# Antibody Fv design against a bacterial ferredoxin

Target sequence: MRVAEVSEIRPGTSKLVVGPFDKPMALFNVNGQIFAINAVCPHRGGPLAAGTLTGSVVGCPWHGWTFDVTTGQPDHPGGHSVAAYDVKVEGGVVYVGWLTR

Starting design, numbered sequentially along each chain: VH: QVQLVQSGAEVKKPGSSVKVSCEASGVTSSEYTFSWVRQAPGQGLEWMGGIALSLGTANYAQKFQGRVTITADGLTSTVYMELSRLRSEDTAVYFCARGLGGEESAATFFFIWGQGTMVTVSA VL: DIQMTQSPSSLSASVGDRVTITCRASQSISQRLNWYQQKPGKAPSLLIFSISYSFSGVPSRFSGSGSGTDFTLTISSLQPEDFATYYCQQFYDDYSTFGQGTKVEIK

Computed backbone of the complex, before any changes:
């Protein structure tokens, strides 16, 4: 599913999009590569697309829970994960799929 | 691609009630919230209340507490707003809007809006 | 209720101008501030969420900034299609209010 152009997402930044099956997704540019996770923090529903991205780790702006955007896994053992989605970049266009890594 | 389709315009008498529907195309996700926002002719936007689908609970603006009821039917992906004891100042366009949210907030940022429903209250 | 005050209430500007619209909250609202554009006869559309984050498809000339109680929407180079009314919105503590709106007219 086409959701954005790469030029809309500078390295170290994020974008909120709606992906397949009407899922809210947060896109992140990590060193030129685009990753996609569910946009809704599993803690209390905070918007991960408005989180602080440090390397590949995003912090939820509401309560500071952290997730690796490349995998959807929590930054530390025992934390909750978020769904990660397949991303394809072709001709400067970002496409997202449903499948998780 | 998701659209919010609202029910048609209504003309009502003072003291009556109106119920406006908002149907989401193909939506089954509980990750979203829905709100109702109205706009009187020539006026700004006014949030009336919202419902968090994950909790099934609604929050209302103080101004409308006791007059507004917001409900959702998950089987039909339809959200409703009912406003009672109508007055002429309730004449407005009523929008439904879908936002991102979870357990902590029924009103967030609204990235999909219905087309609006004109409700006219006149004697 | 948290009051949201926008300034100015209206303005006229030329294509290419930098336009600044401000919004002040009656108390601190953290990062829970959004901006919307509404064209005549249409539903509003989301421009900016959480102070400074652009929604998908929003032109890069739109940017948001601010903190605490004072927030700004900036249009870096005004275009003819930017004729609209702009609203800020807070959503602190599960309740929401909008600013009164700022009408932008293209000269």
């Amino acid at each position: 599913m086409r959701v954005a152009e790469v030029s809309e997402i500078r390295p170290g930044t994020s974008k909120l999009v709606v992906g397949p099956f009407d899922k809210p997704m947060a896109l992140f540019n990590v060193n030129g590569q685009i990753f996609a996770i569910n946009a809704v923090c599993p803690h209390r529903g905070g918007p991960l697309a408005a989180g602080t991205l440090t390397g590949s780790v995003v912090g939820c702006p509401w309560h500071g829970w952290t997730f690796d955007v490349t995998t959807g896994q929590p930054d530390h053992p025992g934390g909750h994960s978020v769904a990660a989605y397949d991303v394809k970049v072709e001709g400067g266009v970002v496409y997202v799929g449903w499948l998780t890594r | 691609q998701v659209q919010l389709v609202q029910s048609g315009a209504e003309v009502k008498k003072p003291g009556s009630s109106v119920k406006v529907s908002c149907e989401a195309s193909g939506v089954t996700s509980s990750e979203y919230t829905f709100s109702w926002v109205r706009q009187a002719p020539g006026q700004g936007l006014e949030w009336m209340g919202g419902i968090a689908l994950s909790l099934g609970t609604a929050n209302y603006a103080q101004k409308f507490q006791g007059r507004v009821t917001i409900t959702a039917d998950g089987l039909t992906s339809t959200v409703y707003m009912e406003l009672s004891r109508l007055r002429s100042e309730d004449t407005a366009v009523y929008f439904c809007a879908r936002g991102l949210g979870g357990e902590e907030s029924a009103a967030t940022f609204f990235f999909i809006w219905g087309q609006g429903t004109m409700v006219t209250v006149s004697a | 209720d948290i009051q949201m005050t926008q300034s100015p209430s209206s303005l006229s500007a030329s294509v290419g101008d930098r336009v600044t619209i401000t919004c002040r909250a009656s108390q601190s609202i953290s990062q829970r501030l959004n901006w919307y554009q509404q064209k005549p006869g249409k539903a509003p559309s989301l421009l900016i969420f959480s102070i400074s984050y652009s929604f998908s498809g929003v032109p890069s000339r739109f940017s948001g900034s601010g903190s605490g109680t004072d927030f700004t929407l900036t249009i870096s180079s005004l275009q003819p299609e930017d004729f609209a009314t702009y609203y800020c919105q807070q959503f602190y503590d599960d309740y929401s209010t909008f600013g009164q709106g700022t009408k932008v007219e293209i000269k």

All structures and binding outcomes here are computer predictions, not measurements.

## Round 1: VL Ser50→Val

Within the binder, the VL Ser50→Val swap increases predicted affinity for the target. In CDR-L2, serine only grazes the target's Pro47 and Ala50. Valine rests against target Ala50 and Trp62, and VL Phe91 also meets Trp62. A small hydrophobic side chain probably suits this nonpolar patch better than a hydroxyl. The swap carries forward into the parent sequence, the best design so far.

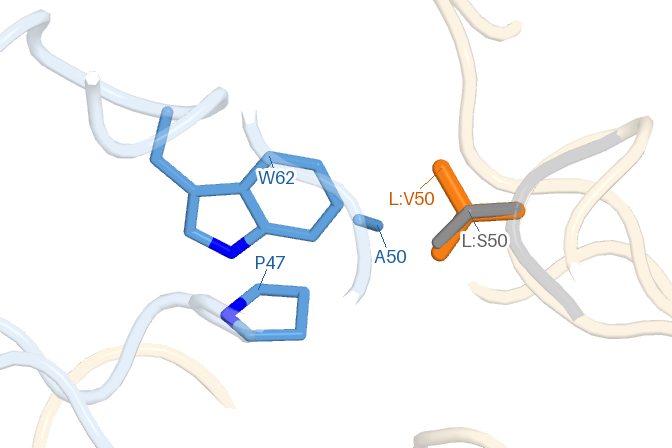
VL Ser50→Val, with the old side chain in gray, the new one in orange and target Pro47, Ala50 and Trp62 in blue. Throughout, dashed lines are the polar contacts of just the one model drawn; some don't hold up in repeat predictions, and the text doesn't count them.

## Round 2: VH Phe109→Trp

With VH Phe109→Trp, modelled binding deteriorates sharply against the parent sequence. This CDR-H3 phenylalanine lies against the target's Leu16 and Pro47. The tryptophan variant cannot be placed reliably on the target, perhaps because its larger ring does not fit. Phenylalanine stays.

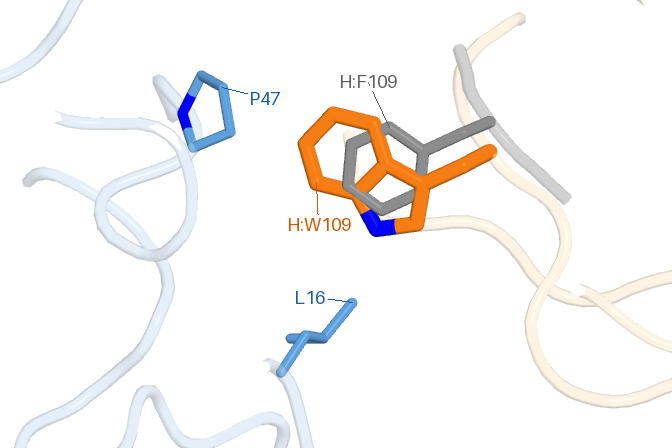
VH Phe109→Trp, shown with target Leu16 and Pro47.

## Round 3: VH Ser29→Asp

VH Ser29→Asp renders the binder far less potent in predicted binding. The CDR-H1 serine sits at the fringe of the target's Asp22 and Lys23, and no dependable complex emerges with aspartate. Repulsion from Asp22 or a disturbed loop could be responsible. The swap is dropped.

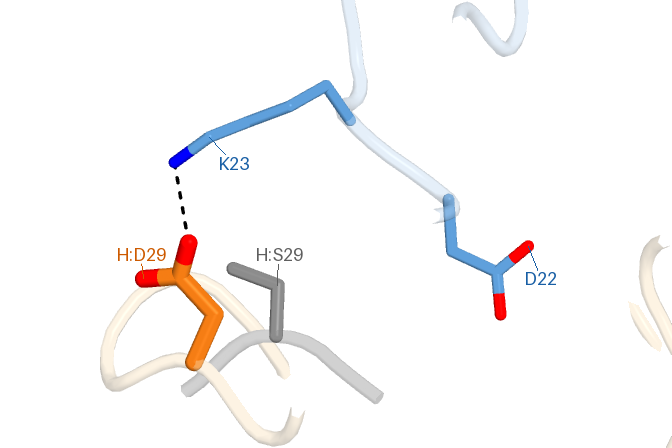
VH Ser29→Asp, shown with target Asp22 and Lys23.

## Round 4: VL Tyr53→His

With VL Tyr53→His, the binder may well bind more avidly, according to the prediction. The CDR-L2 tyrosine covers the target's Ala49 and Ala50 and hydrogen-bonds to the Ala50 backbone. Histidine keeps only the packing against Ala50, and several hydrophobic contacts elsewhere disappear. However, VH Glu103 gains a salt bridge to target Arg44, so the smaller ring may let the Fv settle differently. The swap joins the parent sequence.

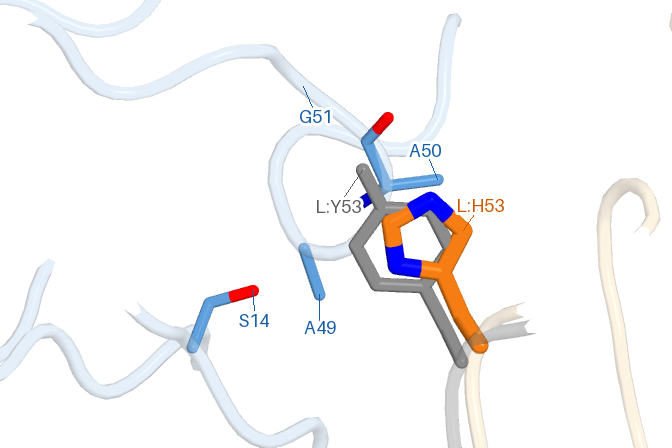
VL Tyr53→His, shown with target Ser14, Ala49, Ala50 and Gly51.

## Round 5: VH Arg98→Glu

Predicted binding with VH Arg98→Glu worsens greatly. At the base of CDR-H3, arginine forms a salt bridge with the target's Asp22. Glutamate leaves the binding geometry uncertain, plausibly because it sets one negative charge against another. Arginine is retained.

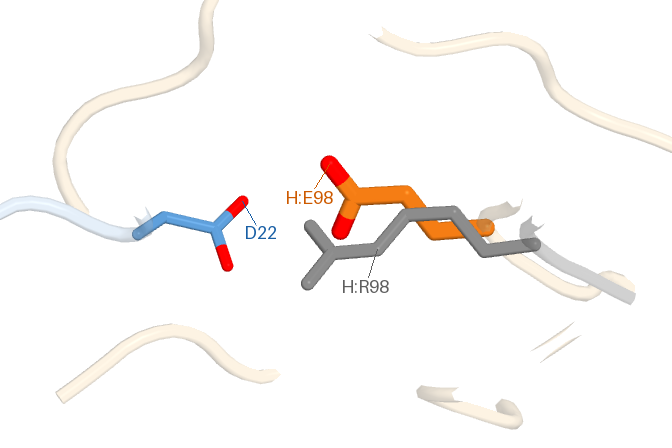
VH Arg98→Glu, shown with target Asp22.

## Round 6: VL Val50→Trp

The VL Val50→Trp swap decreases the binder's computed affinity. Tryptophan adds the target's Pro47 and Pro61 to valine's partners, Ala50 and Trp62. Meanwhile VL Gln31 loses its hydrogen bond to the Pro61 backbone, and both it and VL Phe91 lose touch with Trp62. The large ring seems to gain surface at its neighbours' expense, and valine stays.

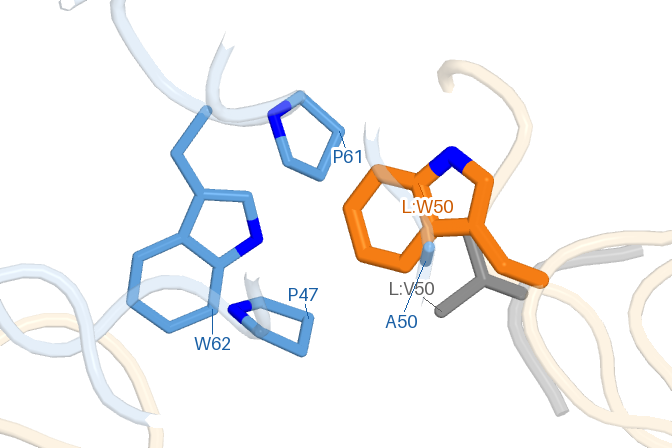
VL Val50→Trp, shown with target Pro47, Ala50, Pro61 and Trp62.

## Round 7: VH Tyr32→Arg

With VH Tyr32→Arg, predicted binding falls below that of the parent sequence. The CDR-H1 tyrosine leans on the target's Asp22 and Pro24 and hydrogen-bonds to the Asp22 backbone. Arginine only brushes Asp22, despite its complementary charge, and VH Thr28 and VH Glu31 also lose contacts. New ones from VH Arg98 and VH Phe111 apparently do not compensate. The swap is discarded.

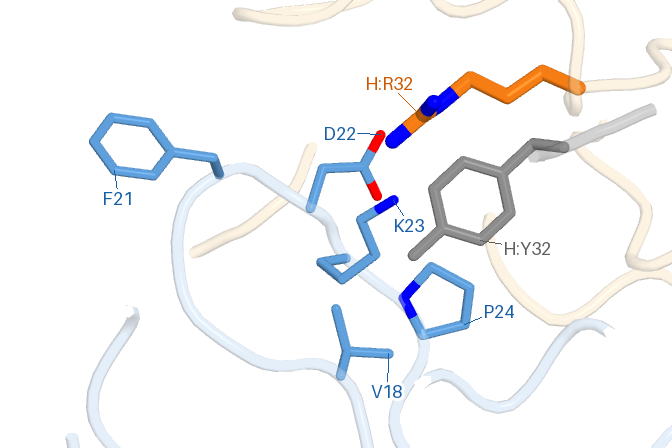
VH Tyr32→Arg, shown with target Val18, Phe21, Asp22, Lys23 and Pro24.

## Round 8: VL Ser54→Arg

VL Ser54→Arg renders the binder neither more nor less potent in modelled binding. This CDR-L2 serine is marginally in contact with the target's Lys15, and arginine finds no lasting partner, so little is gained or lost. The parent sequence is unchanged.

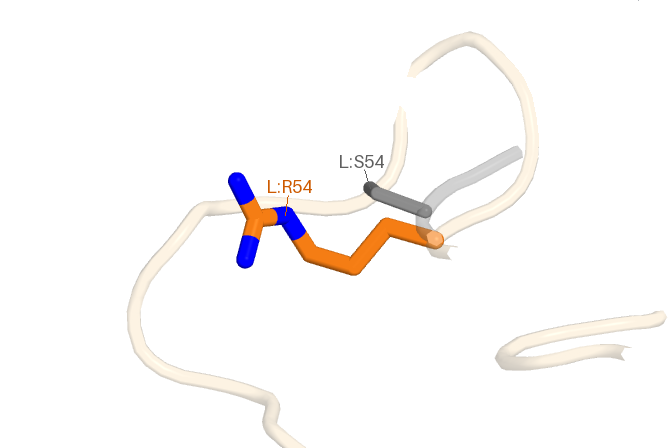
VL Ser54→Arg, with no target residue near enough to draw.

## Round 9: VH Tyr32→Asn

With VH Tyr32→Asn, the binder is expected to bind less avidly. Asparagine keeps none of tyrosine's contacts with the target's Asp22 and Pro24. As with arginine, VH Thr28 loses its hydrogen bond to Asp22 and VH Glu31 leaves Pro24. This suggests that the ring helps seat the whole loop. Tyrosine remains.

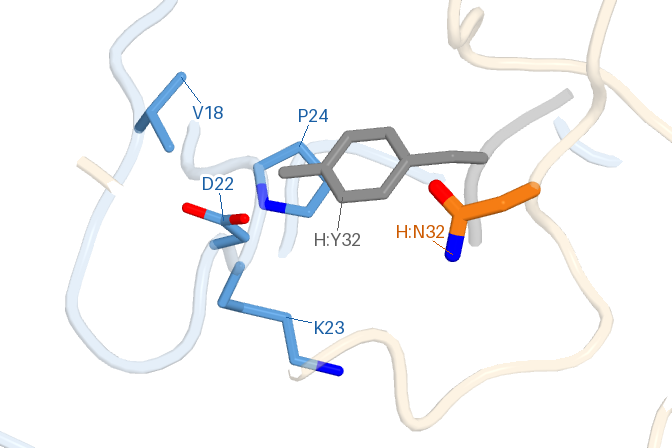
VH Tyr32→Asn, shown with target Val18, Asp22, Lys23 and Pro24.

## Round 10: VH Leu100→Phe

Computed binding with VH Leu100→Phe improves. The CDR-H3 leucine sits among the target's Pro24, Ala39, Val40 and Pro47, and phenylalanine keeps them all while also reaching Leu16. The VH Gly101 backbone gains a hydrogen bond to target Trp62, and VH Phe111 meets target Val18 again, though a couple of contacts elsewhere lapse. The ring likely fills this hydrophobic site more completely. The swap enters the parent sequence.

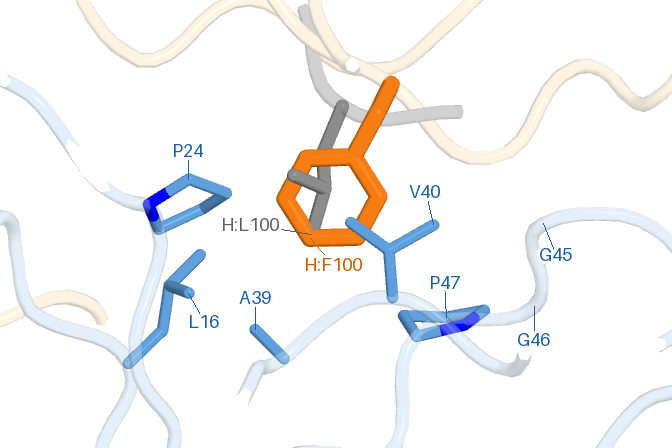
VH Leu100→Phe, shown with target Leu16, Pro24, Ala39, Val40 and Pro47.

## Round 11: VH Tyr32→Thr

The VH Tyr32→Thr swap lowers predicted affinity. Threonine makes no consistent contact where tyrosine meets the target's Asp22 and Pro24. VH Arg98 and VH Ile112 gain contacts with Asp22, but VH Phe100 loses target Leu16 and VH Gly101 loses its bond to target Trp62. Long and short polar replacements alike leave Pro24, which points to the ring as the useful feature. Tyrosine is kept.

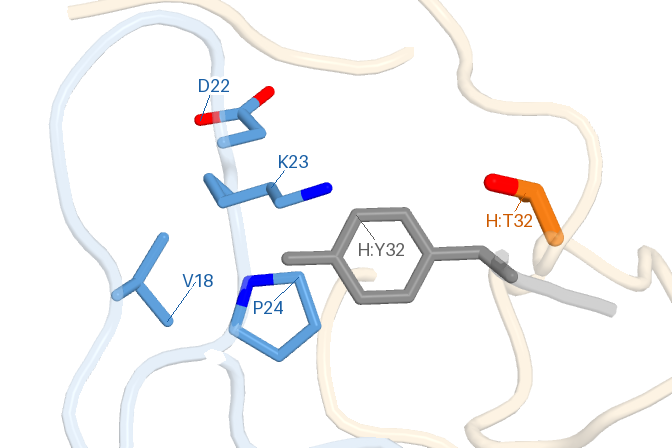
VH Tyr32→Thr, shown with target Val18, Asp22, Lys23 and Pro24.

## Round 12: VH Phe109→Ser

With VH Phe109→Ser, modelled binding drops far below that of the parent sequence. Serine removes the nonpolar surface facing the target's Leu16 and Pro47, and the complex can no longer be modelled with confidence. Taken with the tryptophan result, this suggests a need for hydrophobic bulk within a size limit. The swap is not kept.

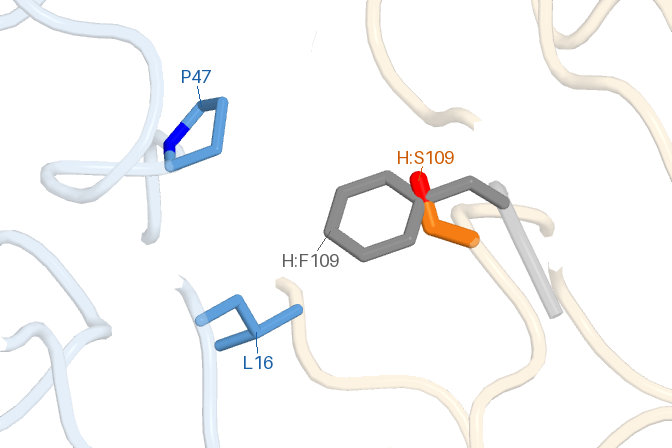
VH Phe109→Ser, shown with target Leu16 and Pro47.

## Round 13: VH Thr108→Ser

VH Thr108→Ser leaves the binder about as potent in predicted binding. Neither side chain at this CDR-H3 position engages the target consistently. VH Glu104 gains contact with target Arg44, while VL Ser56 and VL Gly57 lose contacts, with no evident net effect. Threonine stays.

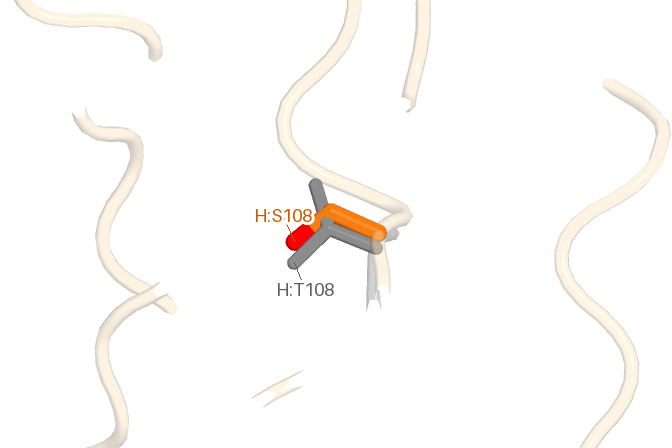
VH Thr108→Ser, with no target residue near enough to draw.

## Round 14: VH Phe109→Ile/VL Phe49→Leu

With VH Phe109→Ile/VL Phe49→Leu, the prediction is that the binder may well bind more avidly. VH Ile109 keeps the target's Pro47 but gives up Leu16. In the framework, VL Leu49 keeps target Leu16 but gives up Ala49 and Ala50.

The VH Gly101 backbone now hydrogen-bonds to that of target Gly45, VH Phe111 reaches target Pro24, and VL Phe55 reaches target Val18. VH Tyr32 loses its contacts with target Asp22, and VH Arg98 loses its salt bridge there. Smaller hydrophobic side chains may let the surrounding loops sit closer, but neither swap is tested alone, so the credit cannot be divided. Both carry forward.

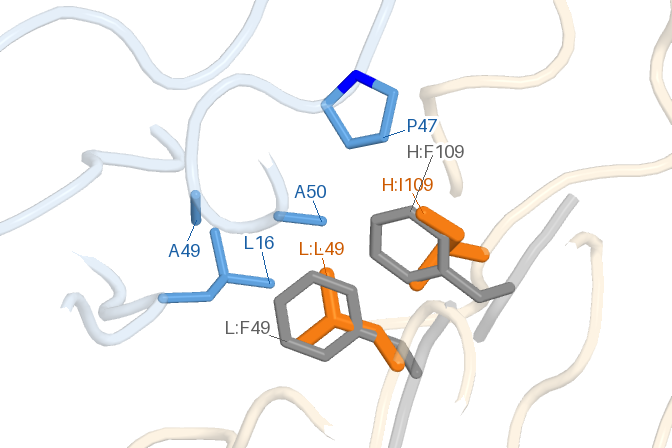
VH Phe109→Ile/VL Phe49→Leu, shown with target Leu16, Pro47, Ala49 and Ala50.

## Round 15: VL Ser54→Arg

Predicted binding with VL Ser54→Arg holds. In the current parent sequence, serine hydrogen-bonds to the target's Lys15 and pairs backbone to backbone with Leu16. Arginine instead places a positive charge near Lys15. That looks unfavorable, and the contacts do not explain the neutral result. Serine is retained.

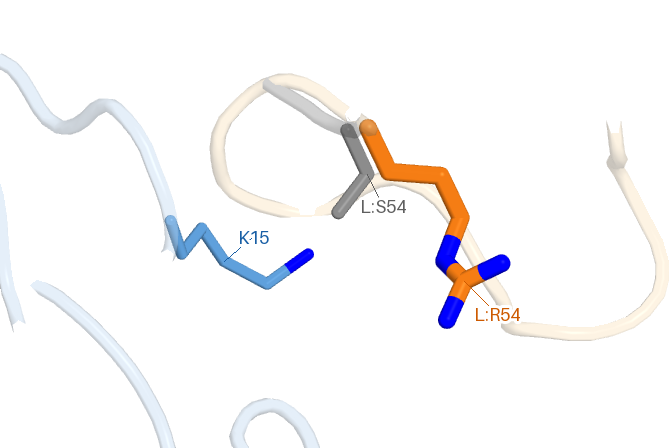
VL Ser54→Arg, shown with target Lys15.

## Round 16: VH Phe111→Ile

The VH Phe111→Ile swap decreases computed affinity. The CDR-H3 phenylalanine spans the target's Val18 and Pro24, whereas isoleucine only skims Leu16 and Pro24. The VL Gly57 backbone gains a hydrogen bond to target Glu8, but that apparently does not make up for the ring's lost reach. Phenylalanine stays.

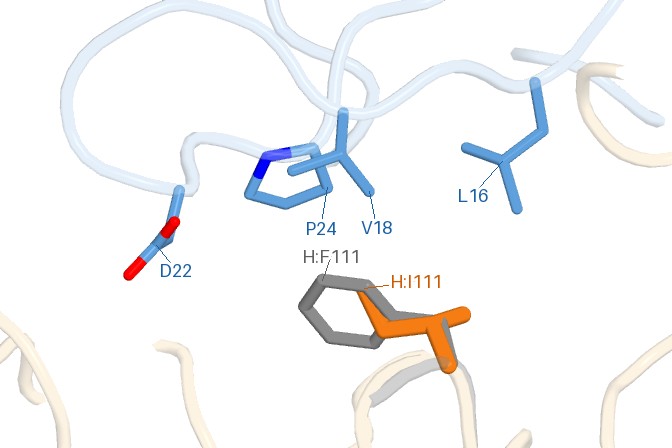
VH Phe111→Ile, shown with target Leu16, Val18, Asp22 and Pro24.

## Final design

The best design comes from round 14 and combines VH Leu100→Phe/Phe109→Ile with VL Phe49→Leu/Ser50→Val/Tyr53→His. Its interface is modelled with confidence, and its predicted binding is far better than the starting design's.

Final sequence: VH: QVQLVQSGAEVKKPGSSVKVSCEASGVTSSEYTFSWVRQAPGQGLEWMGGIALSLGTANYAQKFQGRVTITADGLTSTVYMELSRLRSEDTAVYFCARGFGGEESAATIFFIWGQGTMVTVSA VL: DIQMTQSPSSLSASVGDRVTITCRASQSISQRLNWYQQKPGKAPSLLILVISHSFSGVPSRFSGSGSGTDFTLTISSLQPEDFATYYCQQFYDDYSTFGQGTKVEIK

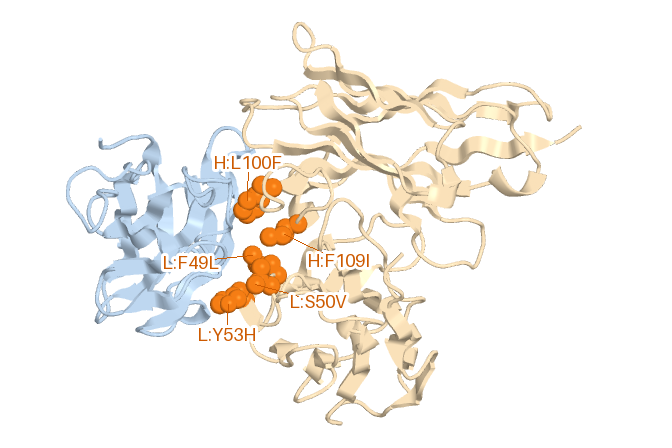
The whole final complex, with the target in pale blue, the binder in pale orange and side chains that differ from the start as orange spheres.

## What the target wants

The predictions favor well-fitted hydrophobic side chains over the target's Leu16, Val18, Pro24, Val40 and Pro47. Aromatic rings do best at VH 32, VH 100 and VH 111, while isoleucine at VH 109 and leucine at VL 49 work as a pair. Beside target Ala50 and Trp62, compact valine is preferred at VL 50, and histidine over tyrosine at VL 53.

Polar contacts surround this core in the final model. VH Gly101 bonds to target Gly45 and Trp62, VH Glu104 pairs with target Arg44, and VL residues 54 to 56 bond along target Lys15 and Leu16. The swaps tried at VL 54 and VH 108 make little predicted difference.

The predictions disfavor tryptophan at VL 50 or VH 109, serine at VH 109, isoleucine at VH 111 and polar replacements for the VH Tyr32 ring. They also weigh heavily against acidic residues at VH 29 or VH 98, near the target's Asp22, even though the final design does without the VH Arg98 salt bridge.